Scientist: A phenylalanine, paired with another in the same loop, stands out at this site on 50S ribosomal protein L13.

The target sequence is: MIVDAKDLIVGRLATVVSKKALMGEKIDIVNCEKAIITGKKTEIYSRLKKKVDRGSPLKGPFFQAMPDRFVRRVIRGMLPYDQYKGKIAYKRIMCHIGVPEEFRNQKVETIKNANISNSTTLAYLTVGEICKHLRK

The starting minibinder, 67 residues long, is: GELEEAVKELREILKELDYEEAKDMLRNFVYYAKNDAPKEEPEFYKKFIEEFKKIFYEFFIKPRLEQ

The two are predicted to dock like this:
Amino acid sequence: MIVDAKDLIVGRLATVVSKKALMGEKIDIVNCEKAIITGKKTEIYSRLKKKVDRGSPLKGPFFQAMPDRFVRRVIRGMLPYDQYKGKIAYKRIMCHIGVPEEFRNQKVETIKNANISNSTTLAYLTVGEICKHLRK
Amino acid sequence: GELEEAVKELREILKELDYEEAKDMLRNFVYYAKNDAPKEEPEFYKKFIEEFKKIFYEFFIKPRLEQ
């Protein structure tokens, strides 16, 4: 299954993908940098800055600022990663910046109920914008 | 400096990844460096990609050739 993350709210995308992966499905997520996080810009950056400052010493801030790593990490948070089944499900999920050439001729799906167009929010950022801010 | 610290982080991450995950991570980084990285830092990303390829070989290719 190949999912286009463009305009999809990351949390809603992650909920659907994590459930499918637990059921055994392999999922490739393309355009991860174009996925959406809702909220005011200052609130989003403040919350994410706290996580980076309190985060794991084993995972430096440089790679948390890569959109593929960012999205995959959100999905991991919805898996029972302390269990073997959660670790195996995580291995079924691959996140991609842009669209890898091997997927250009394949069916790309969306998750309609995750699309920002179905939300009343007026404030949001893309994962790409957030990652550029966190990398500085 | 910044390159050395990023390489150190990469080594820790790659210890937790299998071949397919690491291959995908390298592809994503190359794509990012070409399309989204700041233009004022081209030498940093070029040098880091070369280091990434060296570590990828060290972790996933070299051991299999020595068996």
């Amino acid at each position: 299954m190949i999912v286009d993350a463009k305009d999809l709210i990351v949390g809603r995308l992650a909920t659907v993908v994590s459930k499918k992966a637990l059921m055994g499905e392999k999922i490739d997520i393309v355009n991860c940098e174009k996925a959406i996080i809702t909220g005011k810009k200052t609130e989003i950056y403040s919350r994410l800055k706290k996580k980076v400052d309190r985060g794991s010493p084993l995972k430096g801030p440089f790679f948390q600022a890569m959109p593929d790593r960012f999205v995959r990490r959100v999905i991991r948070g919805m898996l029972p990663y302390d269990q073997y089944k959660g670790k195996i499900a995580y291995k079924r999920i691959m996140c991609h910046i842009g669209v890898p050439e091997e997927f250009r001729n394949q069916k790309v799906e969306t998750i309609k109920n995750a699309n920002i167009s179905n939300s009343t929010t007026l404030a949001y950022l893309t994962v790409g914008e957030i990652c550029k801010h966190l990398r500085k | 400096g910044e390159l050395e610290e990023a390489v150190k982080e990469l080594r820790e991450i790659l210890k937790e990844l299998d071949y397919e995950e690491a291959k995908d991570m390298l592809r994503n980084f190359v794509y990012y460096a070409k399309n989204d990285a700041p233009k004022e830092e081209p030498e940093f990303y070029k040098k880091f990609i070369e280091e990434f390829k060296k570590i990828f070989y060290e972790f996933f290719i070299k051991p299999r050739l020595e068996q």

Colleague: Every structure and outcome here comes from prediction, with no binding measured. In the model, the binder's three helices gather around the target's F62 and F63, while helix 2 also runs along the target's M94 to I97.

Scientist: What does the binder mutation pair N28W/Y45Q do?

Colleague: Predicted binding is far weaker. N28, in helix 2, hydrogen bonds to the target's D68 and the backbone of C95 and I97, while Y45, in helix 3, bonds to target R135. The variant cannot be placed reliably. Tryptophan may be too bulky for that polar niche, but either mutation could be responsible.

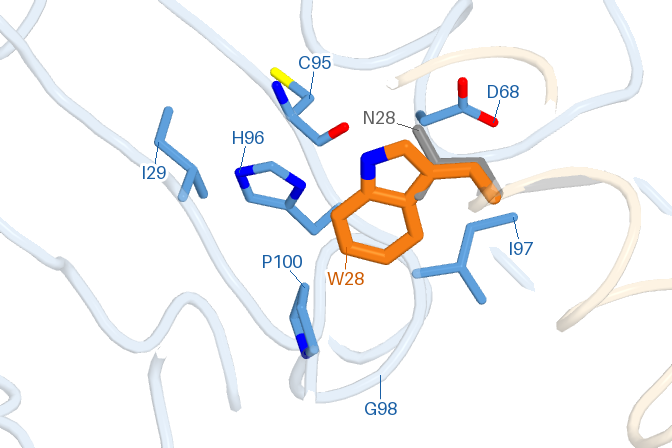
N28W laid onto the earlier pose, with the old side chain gray, the new one orange and target residues, including D68, C95 and I97, blue. Throughout, dashed lines are the polar contacts of just the one model drawn; the text follows the consensus of the predictions, so the two can differ.

Scientist: And D36M, in helix 2?

Colleague: It is far superior by the score and becomes the current lead. Aspartate only grazed the target's I97 and K132, whereas methionine rests against target E33. The added packing may help.

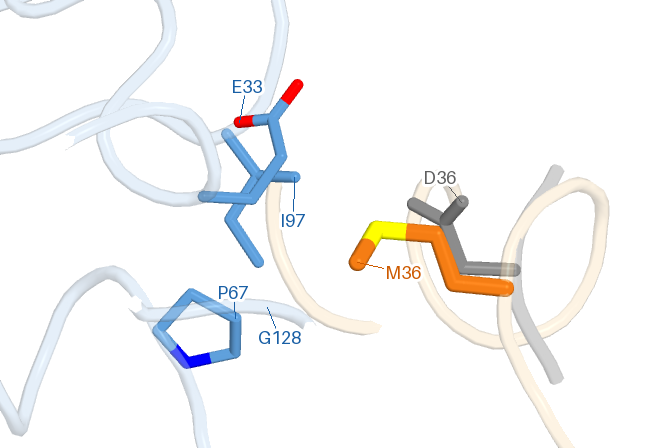
D36M beside target E33, P67 and I97.

Scientist: What about D24T/M25S/M36E, all in helix 2?

Colleague: Predicted binding is stronger, so all three carry forward. Position 24 gives up packing against target M94 and a hydrogen bond to H96, position 25 nearly lets go of target F63, and E36 sits near the like charge of target E33. Those changes don't explain the gain, though the binder's I13 and F52 newly meet target Q64 and F63, respectively.

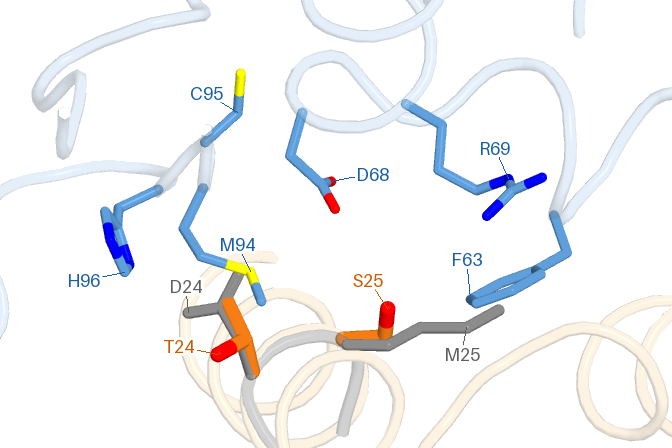
D24T/M25S with target F63, D68, M94 and H96.

Scientist: How does N28W/E40A fare?

Colleague: It is far inferior by the score, with no dependable placement. It removes both N28's hydrogen-bonding amide and the salt bridge from binder loop residue E40 to target K136, so the cause is not isolated.

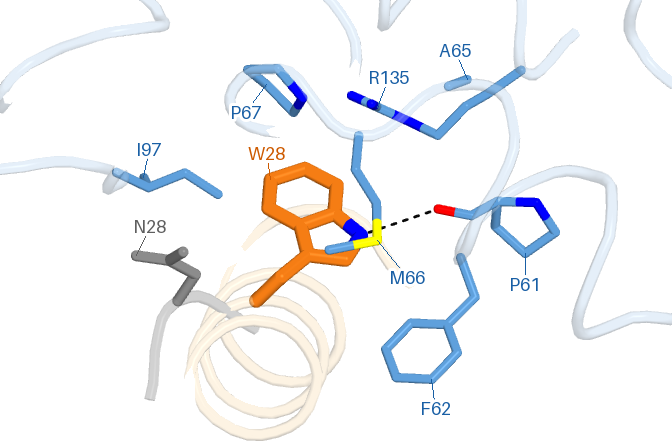
N28W with target F62, M66, I97 and R135.

Scientist: What happens with E9S/R27K?

Colleague: Predicted binding weakens. E9, in helix 1, lies against target F63 and hydrogen bonds to its backbone; the shorter serine bonds to the backbone of target K59 instead. In helix 2, K27 gains a salt bridge to target E102 where arginine had no stable partner, apparently too little to compensate.

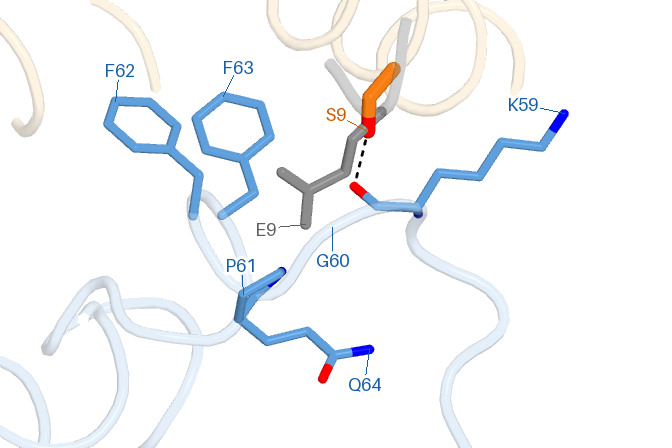
E9S beside the target loop from K59 to Q64.

Scientist: And the step A6L/D18P/E21A?

Colleague: Predicted binding is much weaker. Position 6, in helix 1, still touches target F62. However, the loop residue D18 loses its salt bridge to target K91, and E21, in helix 2, loses its bridges to target R72 and K91. Leaving this basic patch unpaired is a plausible cost, although the binder's F44 and F48 also slip off F62.

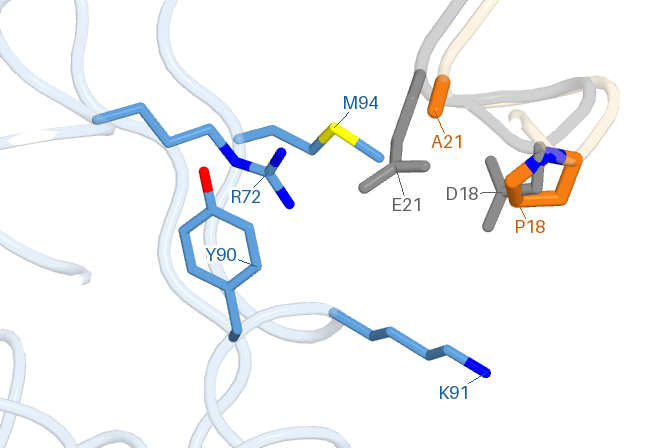
D18P/E21A with target R72, K91 and M94.

Scientist: What does E21D/F44L give?

Colleague: A design inferior by the score. The shorter D21 keeps the bridge to target R72 but loses the one to K91, along with glutamate's packing. L44, in helix 3, still meets target F62. Reach at 21 may matter, though the loss of an aromatic ring could too.

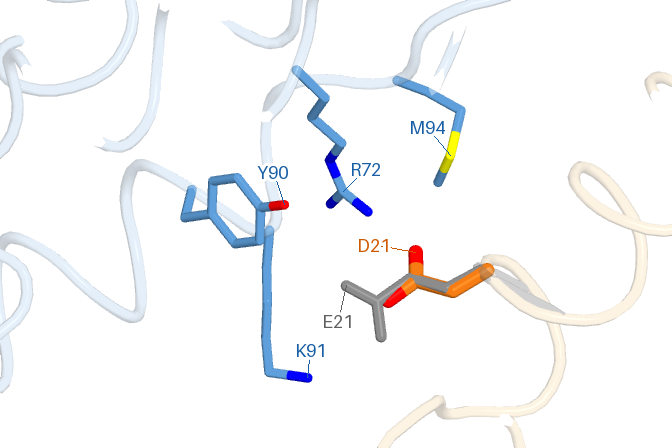
E21D with target R72, K91 and M94.

Scientist: How about E9N alone?

Colleague: Predicted binding is far weaker. Asparagine leans against target K59 instead of holding F63, and the binder's I13 loses target Q64. This single mutation suggests that glutamate's length and charge suit the loop, whose backbone NH groups can donate hydrogen bonds to a carboxylate.

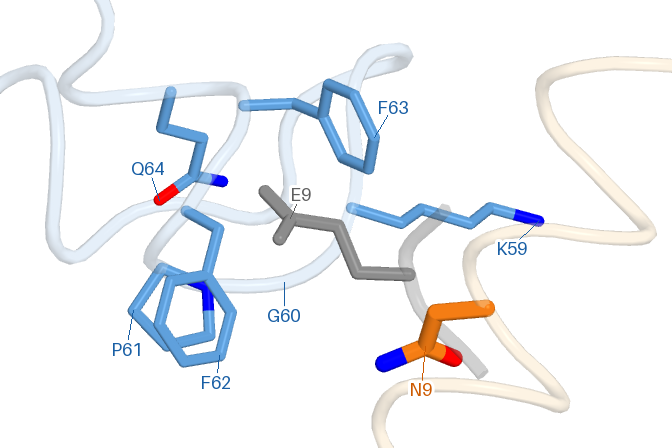
E9N with target K59, F63 and Q64.

Scientist: And S25R/F48L?

Colleague: It is about level by the score, so the current lead stays. Where serine made little contact, R25 bonds to the target's F63 backbone and pairs with D68, but it also approaches the positive R69, perhaps cancelling the benefit. L48, in helix 3, touches target F62 and F63 as phenylalanine did.

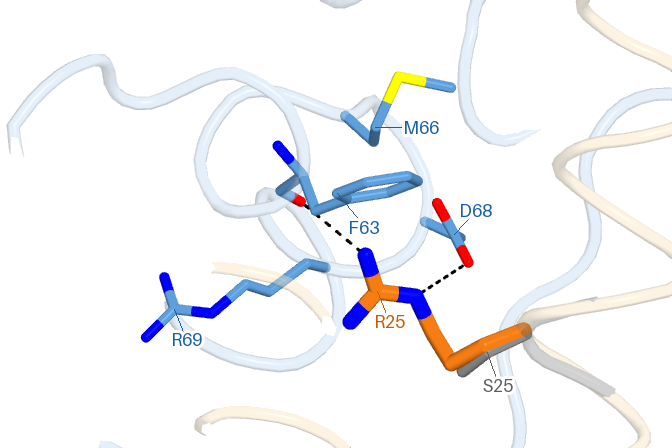
S25R with target F63, D68 and R69.

Scientist: What does V30I do?

Colleague: Predicted binding is essentially unchanged, and the mutation is not kept. Neither side chain at this helix 2 position makes lasting contact with the target.

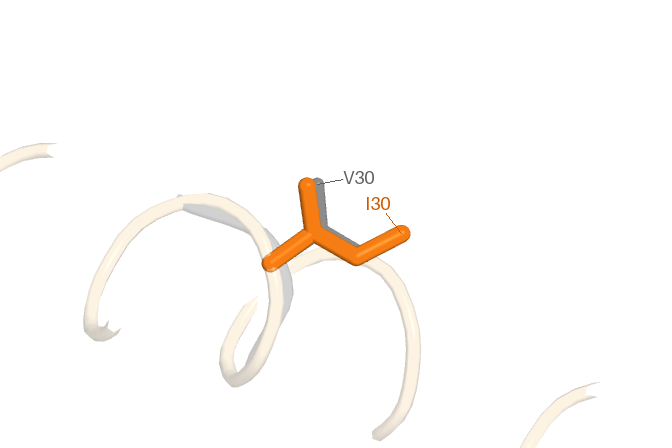
V30I, with no target residue near enough to draw.

Scientist: What comes of E9W/D18E?

Colleague: By the score, it is inferior. W9 lies against target G60, giving up the backbone bond to F63. E18 keeps the salt bridge to target K91, but the binder's E21 loses its own, so the longer acid may compete with its neighbour.

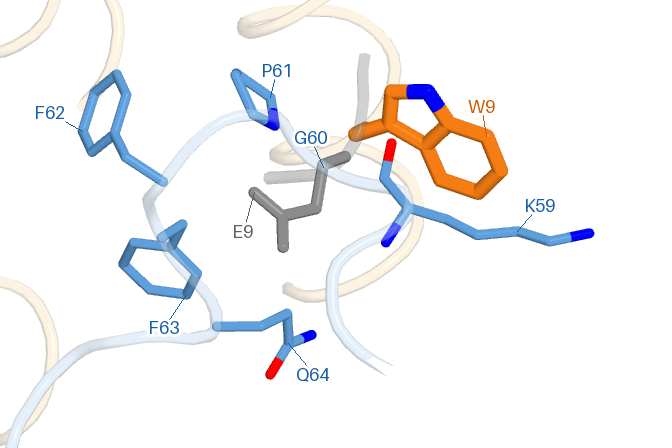
E9W with target G60, F62 and F63.

Scientist: And N28R/Y32Q?

Colleague: Predicted binding is much weaker, and the binder's position becomes uncertain. Besides replacing N28, this step removes a helix 2 tyrosine that touches the target's M66 and I97 and hydrogen bonds to R135. Arginine is polar, but probably too long to reproduce asparagine's bonds.

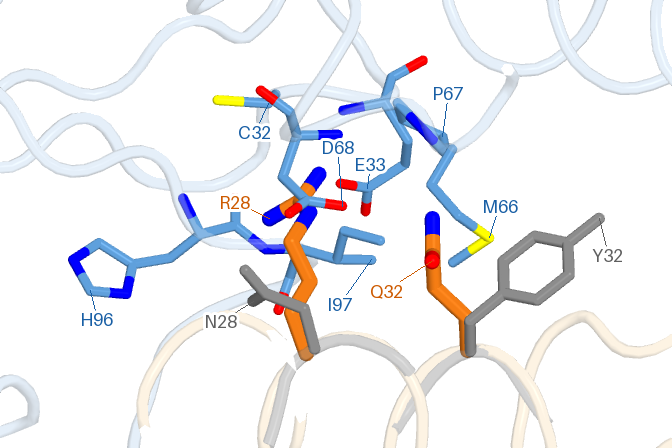
N28R/Y32Q laid onto the earlier pose, with target M66, D68 and I97.

Scientist: How does E9D/S25N/Y32I compare?

Colleague: It roughly ties by the score and is not kept. D9 shifts to the target's K59 and G60 backbone, while N25 meets target F63. I32 loses the bond to target R135 but nestles against M66, P67 and I97, and the binder's E36 now pairs with R135. Gains may be offsetting losses.

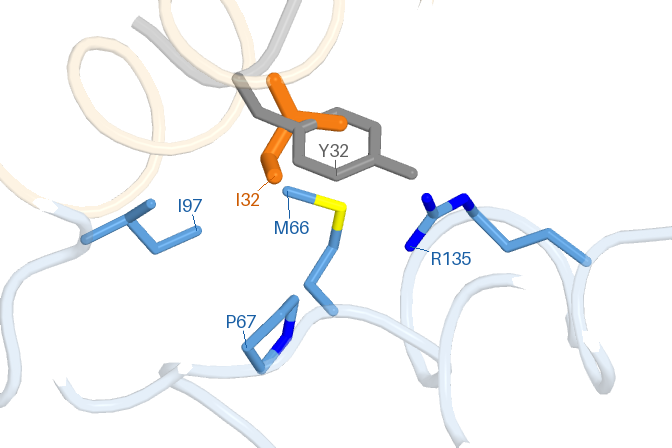
Y32I with target M66, P67, I97 and R135.

Scientist: What about S25Y/N28V?

Colleague: It is far inferior by the score, and no trustworthy pose emerges. Valine's side chain cannot make N28's hydrogen bonds, and tyrosine may crowd the space serine left near target F63 and D68.

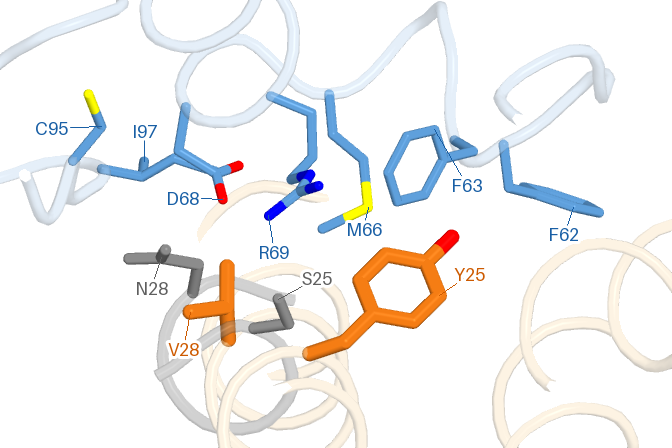
S25Y/N28V with target F63, D68, C95 and I97.

Scientist: And S25M/F48L?

Colleague: Predicted binding is stronger, making this the current lead. M25 reaches further than serine to lie against target F63 and R69, while L48 keeps contact with F62 and F63. Since S25R/F48L only tied, methionine outdoes arginine in the same setting, plausibly by filling the space without placing a positive charge beside R69. The contribution of F48L is not isolated.

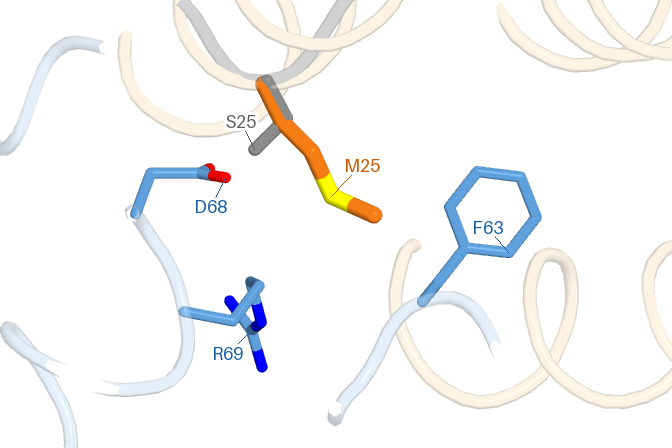
S25M with target F63, D68 and R69.

Scientist: What does A22G/M25F do?

Colleague: Predicted binding is far weaker. The binder adopts a different pose, with F25 against target M78 rather than F63 and R69. Position 22 has no stable target contact either way, but glycine may loosen helix 2, and the rigid ring may not fit where methionine did.

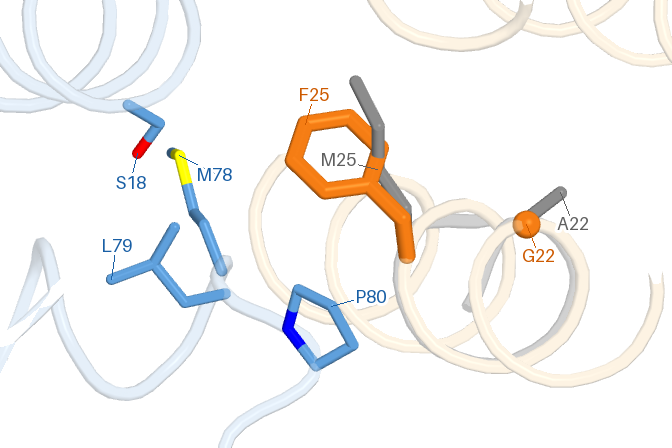
A22G/M25F, with the old binder laid onto the new pose, near target M78, L79 and P80.

Scientist: Which design is best overall?

Colleague: The one from the S25M/F48L step. It differs from the start by D24T/D36E/F48L, is far superior to it by the score, and has a confidently predicted interface.

Its sequence is: GELEEAVKELREILKELDYEEAKTMLRNFVYYAKNEAPKEEPEFYKKLIEEFKKIFYEFFIKPRLEQ

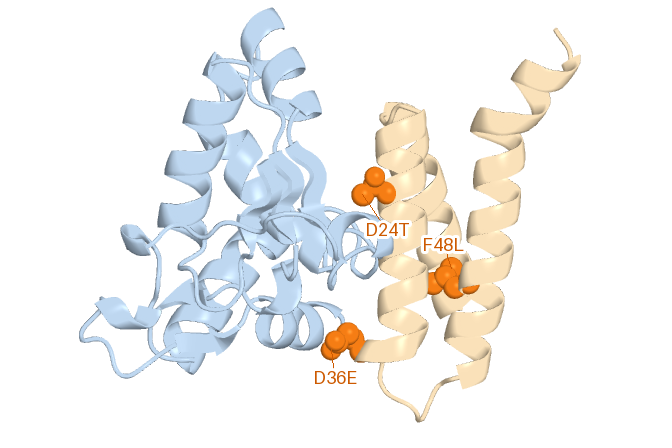
The whole final complex, with the target pale blue, the binder pale orange and side chains that differ from the start as orange spheres.

Scientist: So what does this target want from a binder?

Colleague: The predictions favor a hydrophobic cradle for the target's F62 and F63, built from the binder's A6, L10, F29, F44, Y45, L48 and F52, with a flexible methionine at 25. They favor glutamate at binder position 9 for that loop's backbone, and the acids D18 and E21 opposite the target's K91 and R72. They also favor asparagine at 28, bonding to target D68 and the C95 and I97 backbone. Every variant replacing it fares far worse, though each carries a second mutation.

Binder position 32 covers target M66 with tyrosine or, in one combination, isoleucine. At 36, methionine is favored over aspartate, and glutamate serves in the best design. The changes to avoid, on these predictions, are replacing N28, removing the acid at 9, shortening or removing the acid at 21, and possibly putting an aromatic ring at 25.